The target is a TPM domain-containing protein from Rubritalea, and the sequence used here may be just one domain of it. The site in question is a largely helical surface, bordered by a strand and a loop, where hydrophobic side chains lie among charged ones. The binder is a nanobody, numbered sequentially along its chain and not by an antibody scheme. All the structures and binding effects that follow are inferred by computation, and none is an experimental observation.

Target sequence: MHLSAEECPHCGLVLAQLDELYAGFDRTVRRPHDAAGVLRVADRKRVTKWIARAERAFPQLYFCVATCSLSDEQNIRSYGFWLMNRGEFKDIPESASEDGCVMLLIDVNRKEVCLHVGYLLDAAMNEEESFDALTIGHPYLLESNFMHSIEVMLGGVRKYVKRLRRKARRLAK

Starting nanobody: QVQLQESGGGLVQPGGSLRLSCAASGSLSSSASMGWYRQPPGKQREWVATINRRGTPYYADSVKGRFAISRDNAKNTVYLQMNDLKPEDTAVYYCNAFDGGRNSWGQGTQVTVSS

In the starting model, the binder's CDR1 brings S31 against the target's E128. In CDR2, R53 and R54 form salt bridges with the target's D132, and Y58 rests on I136. In CDR3, F98 nestles among the target's V113, F131 and H138, while the backbone of G100 hydrogen-bonds to R77. The framework takes part too, with Y37, W47 and W105 covering the target's P139 and L142. This design is the current lead to begin with, and every change is made in the binder.

What happens if CDR2 receives N52->L and R53->N together? Predicted binding is far weaker. In the current lead, N52 only brushes the target's T135, while R53 lies against D132 and pairs with its charge. The variant cannot be placed reliably on the target, so there are no new contacts to read. Losing the salt bridge could matter, as could putting a greasy leucine in place of a polar side chain, but we cannot separate the two.

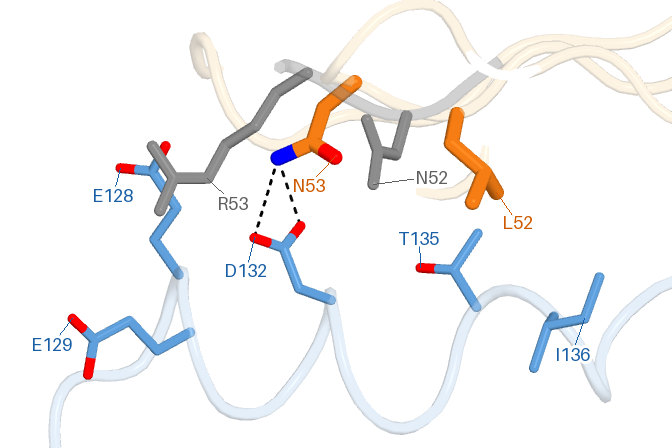
The binder's N52->L and R53->N near the target's E128, E129, D132, T135 and I136, with old side chains in gray, new ones in orange and target residues in blue. Dashes in these pictures mark polar contacts in a single prediction; the discussion ignores those that don't recur across predictions.

How about S33->N in CDR1 with G100->R in CDR3? This pair is predicted to diminish binding sharply. S33 had been grazing the target's T135, and G100 had been offering its backbone to R77. Both positions gain bulk, and the new arginine brings positive charge toward a positive target residue. With no dependable model of the complex, either change remains a suspect.

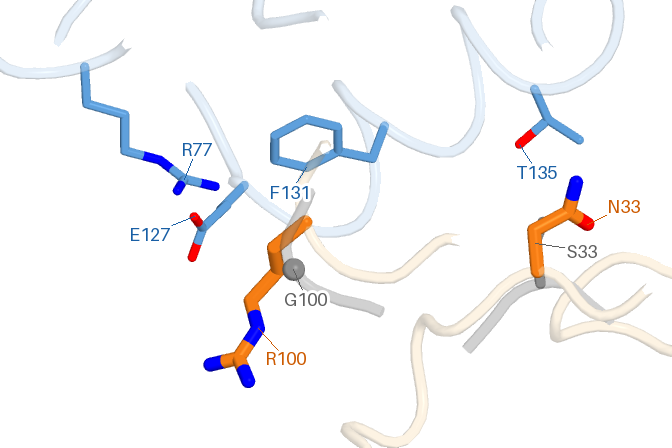
The binder's S33->N and G100->R, with the target's R77, E127, F131 and T135.

What does S33->D do by itself? Predicted binding is again much weaker. The light touch of serine on the target's T135 gives way to a complex with no settled arrangement. Since this is a single change, position 33 is clearly sensitive. A plausible reading is that there is little room here for a larger polar group, particularly a carboxylate that prefers to stay in water.

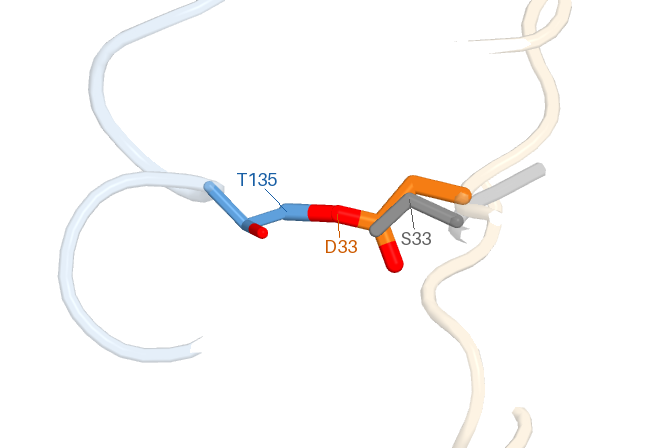
The binder's S33->D beside the target's T135.

Suppose we combine S31->D and S33->N in CDR1 with G100->S in CDR3? The variant is predicted to bind far more weakly. The original residues met the target's E128, T135 and R77, respectively, and their replacements yield no trustworthy complex. An aspartate facing E128 might be repelled, asparagine might crowd position 33, and serine would limit the backbone freedom that glycine allows. The result does not tell us which applies.

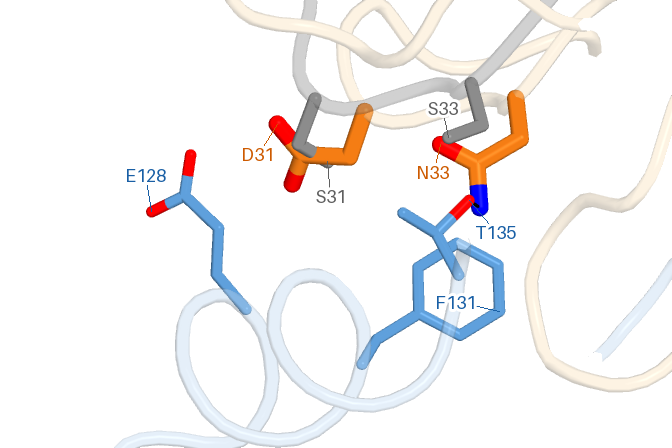
The binder's S31->D and S33->N, with the target's E128, F131 and T135.

And S31->N alone, in CDR1? It is predicted to diminish binding greatly. Serine sat against the target's E128, whereas the asparagine variant finds no convincing way to dock. Asparagine is uncharged and only a little larger, and the contacts do not explain so large an effect.

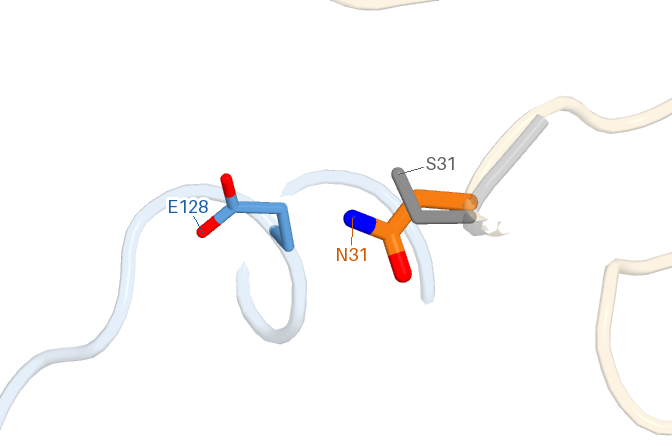
The binder's S31->N beside the target's E128.

What follows from R53->W and Y58->F in CDR2, along with G101->S in CDR3? Predicted binding is much weaker, and the starting design remains the current lead. Tryptophan cannot reproduce the salt bridge from R53 to the target's D132. Phenylalanine keeps the ring that rested on I136 but lacks its hydroxyl. Serine adds a side chain where G101 skimmed the target's R77, E112 and F131. No reliable complex emerges to show which of these matters.

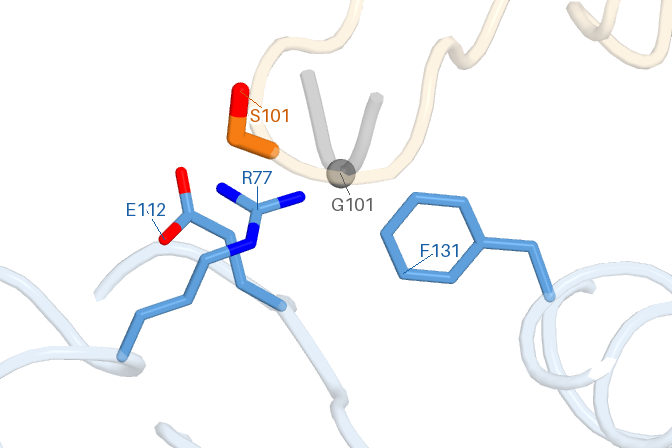
The binder's G101->S, with the target's R77, E112 and F131.

Where does R54->S, in CDR2, take us? Predicted binding is essentially unchanged, so the current lead stays. The arginine had a salt bridge to the target's D132, and the serine makes no lasting contact. That bridge appears dispensable, perhaps because the binder's R53 already serves the same aspartate. A contact can look attractive in a model and still contribute little.

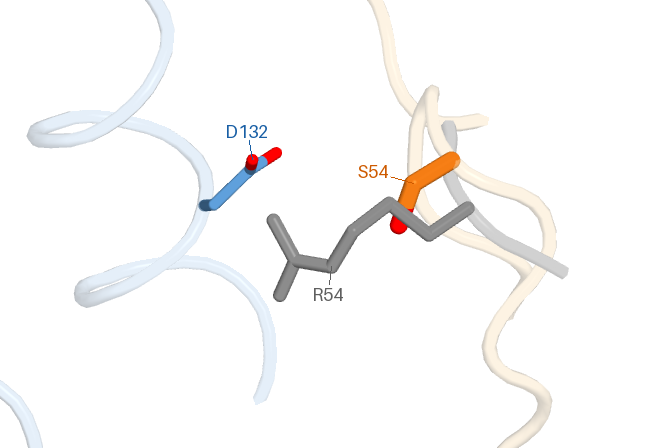
The binder's R54->S near the target's D132.

What about S33->A, in CDR1? This change is predicted to boost binding, and the variant becomes the current lead. Alanine touches the target's T135 just as lightly as serine did, and the gains appear elsewhere. The binder's R53 now lies against E128 as well, and G101 forms a backbone-to-backbone hydrogen bond with V113 on the target's strand. Dropping the hydroxyl may let the binder seat more closely. A preference for something small and nonpolar would also fit the weaker variants carrying aspartate or asparagine here.

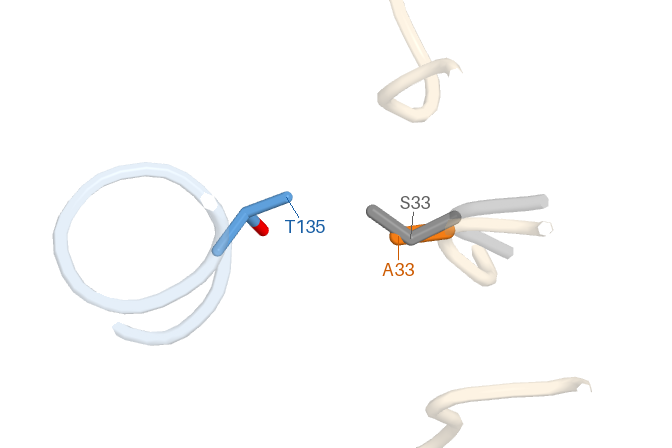
The binder's S33->A beside the target's T135.

With A33 in place, what does G100->R do in CDR3? Predicted binding stays about level, and the change is not kept. The backbone hydrogen bond to the target's R77 survives, and the new side chain lies along F131 without any net benefit. Arginine is therefore tolerated here. That casts suspicion on S33->N in the earlier pairing, although the background has since changed.

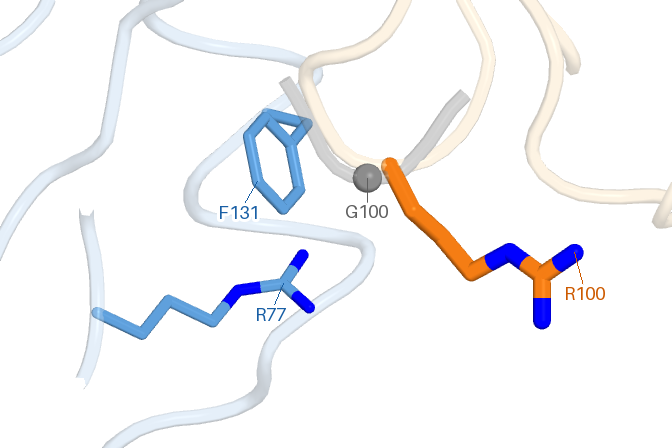
The binder's G100->R, with the target's R77 and F131.

How does the design respond to R54->K in CDR2 and R102->A in CDR3? Predicted binding is stronger, and both changes enter the current lead. The lysine only grazes the target's D132, giving up the salt bridge, while the alanine keeps the contact that arginine had with E112. Elsewhere, the binder's A33 and F98 settle against T135, and R53 loses its contact with E128. Trimming the long side chains may allow a snugger fit around T135, but neither change can claim the credit alone.

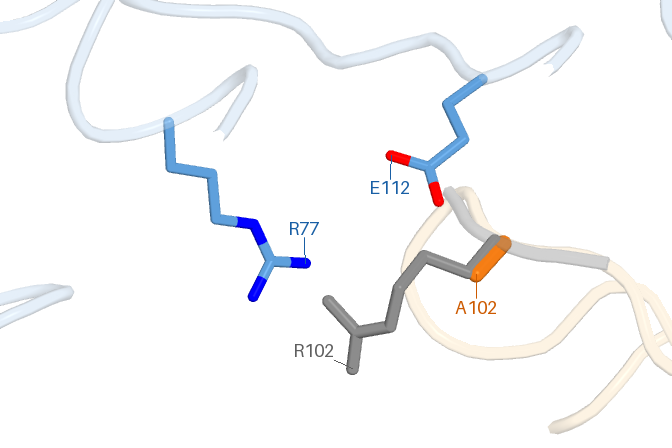
The binder's R102->A, with the target's R77 and E112.

What if we introduce R53->E in CDR2 and N103->H in CDR3? Predicted binding is about the same, and the current lead stands. The glutamate has no stable contact with the target, as one might expect of an acid replacing the partner of D132. N103 had hydrogen-bonded to the target's H138 and the backbone of K111. The histidine instead bonds to the backbone of T135 and sits against T135, I136 and P139. The whole binder has taken a different pose, so the tie does not show that these changes are harmless in the original one.

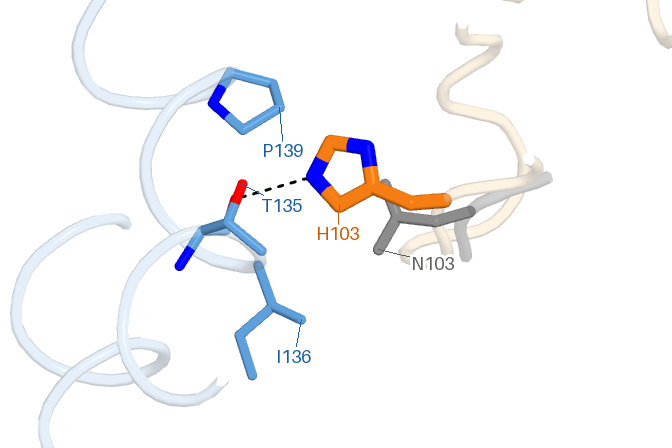
The binder's N103->H, with the old binder laid onto the new pose and the target's T135, I136 and P139 drawn.

Now take R53->Y alone, in CDR2: which way does it go? It is predicted to boost binding, giving a new current lead. The tyrosine still lies against the target's D132, though without a salt bridge, and the neighboring N52 gains a hydrogen bond to that aspartate. Position 53 evidently need not be positive. The ring may preserve the close fit while N52 supplies the polar partner.

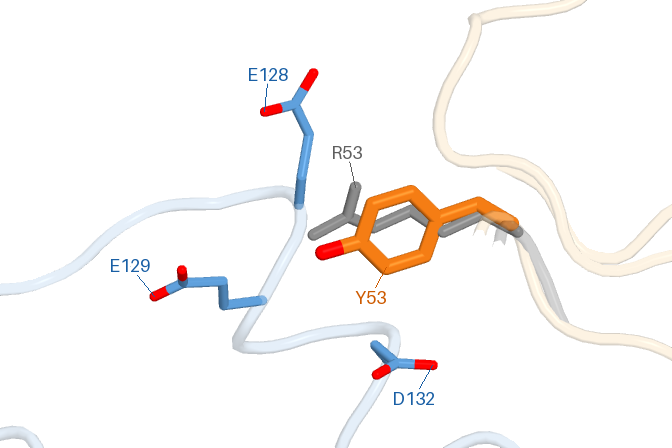
The binder's R53->Y, with the target's E128, E129 and D132.

What is the effect of Y58->D, further along CDR2? Predicted binding is weaker, and the tyrosine is retained. Its ring covered the target's I136, which the short aspartate hardly reaches. The likely cost is leaving a hydrophobic side chain poorly covered while placing a charge close beside it.

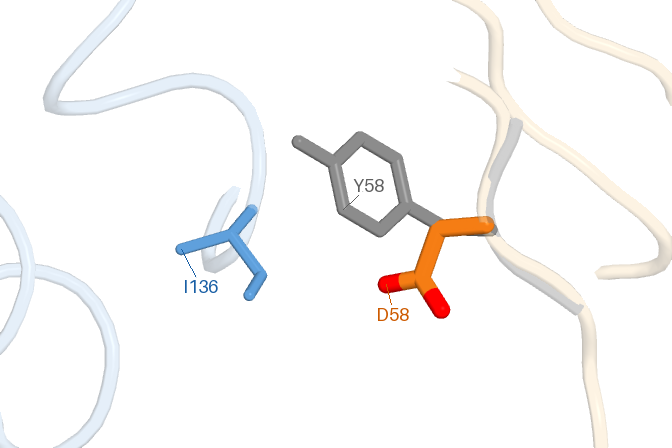
The binder's Y58->D beside the target's I136.

What comes of Y53->S in CDR2 with G100->R and G101->T in CDR3? Together they are predicted to diminish binding severely, and none is kept. The serine hydrogen-bonds to the target's D132 but lacks the ring's broad contact. R100 lies on F131 and forms a salt bridge with E127, yet its charge comes close to that of R77, and the backbone bond there is gone. T101 loses the backbone bond to V113 and merely brushes E112.

The effects spread to other binder residues: N52 trades its bond to D132 for contact with T135, F98 comes away from T135, and A102 from E112. Since G100->R was tolerated earlier, one possibility is that the branched threonine pushes CDR3 off the target's strand. This variant cannot establish that.

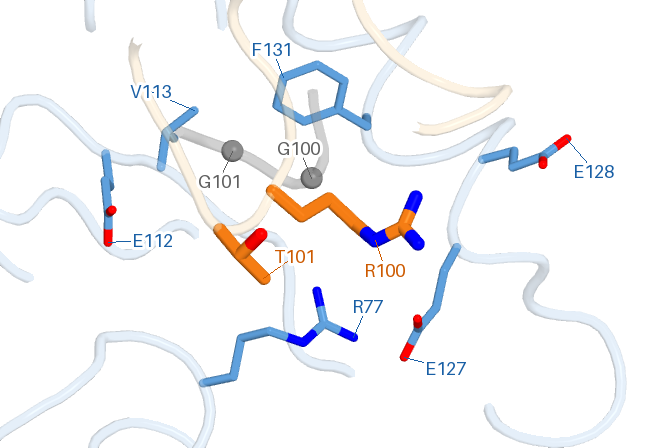
The binder's G100->R and G101->T, with the target's R77, E112, V113, E127, E128 and F131.

And what of S31->I in CDR1 with Y53->R and Y58->R in CDR2? Predicted binding is stronger, and all three changes pass into the current lead. The isoleucine gives up serine's contact with the target's E128 and finds no steady replacement. The restored R53 lies against E128 and D132 and renews the salt bridge to D132, while N52 loses its hydrogen bond there. R58 keeps contact with I136 and adds hydrogen bonds to that residue's backbone and to Y140.

Elsewhere, the binder's A32 meets the target's F131, and W47 settles against Y140 and E143. Arginine seems well suited to position 58, because its long stem can cover I136 as tyrosine did and aspartate could not, while its tip reaches polar partners. Even so, the gain belongs to the three changes as a group.

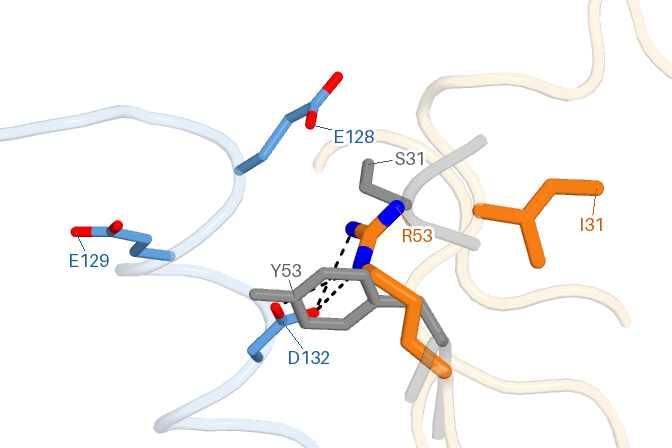
The binder's S31->I and Y53->R, with the target's E128, E129 and D132.

This variant is the best overall, with a confidently modelled interface and predicted binding far stronger than at the start. It carries S31->I, S33->A, R54->K, Y58->R and R102->A, with position 53 back at its original arginine.

Final nanobody: QVQLQESGGGLVQPGGSLRLSCAASGSLSSIAAMGWYRQPPGKQREWVATINRKGTPRYADSVKGRFAISRDNAKNTVYLQMNDLKPEDTAVYYCNAFDGGANSWGQGTQVTVSS

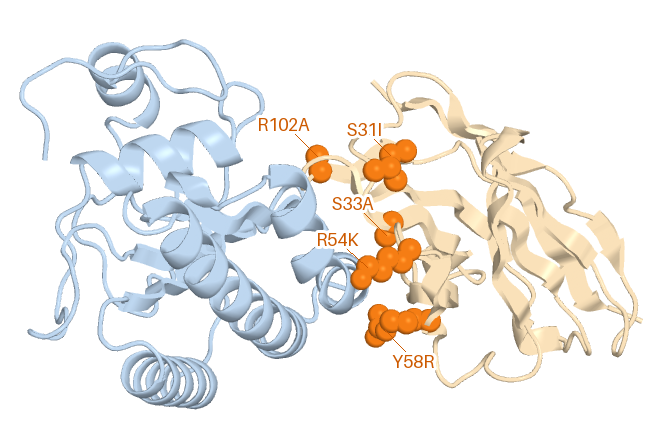
The whole final complex, with the target in pale blue, the binder in pale orange and the side chains that differ from the start as orange spheres.

So what does this target want from a binder? The predictions favor an aromatic core, with the binder's F98 among the target's V113, F131, L134, T135 and H138, and Y37, W47 and W105 over the stretch from P139 to E143. These residues were never varied, so their role is read from the models. Along the edge of the site, the favored designs keep glycines at 100 and 101, whose backbones bond to the target's R77 and V113, and N103, which bonds to H138 and the backbone of R110 and K111.

The predictions also favor a small nonpolar residue at binder position 33, against the target's T135, and arginine or tyrosine at 53, against D132. At 58 they favor a side chain long enough to cover I136, with arginine also reaching Y140. Position 54 needs no salt bridge, and alanine suffices at 102. They argue against aspartate at 33 or 58 and against asparagine at 31, at least in the starting design. Less firmly, because those changes always came with others, they argue against asparagine at 33 and any side chain at 101.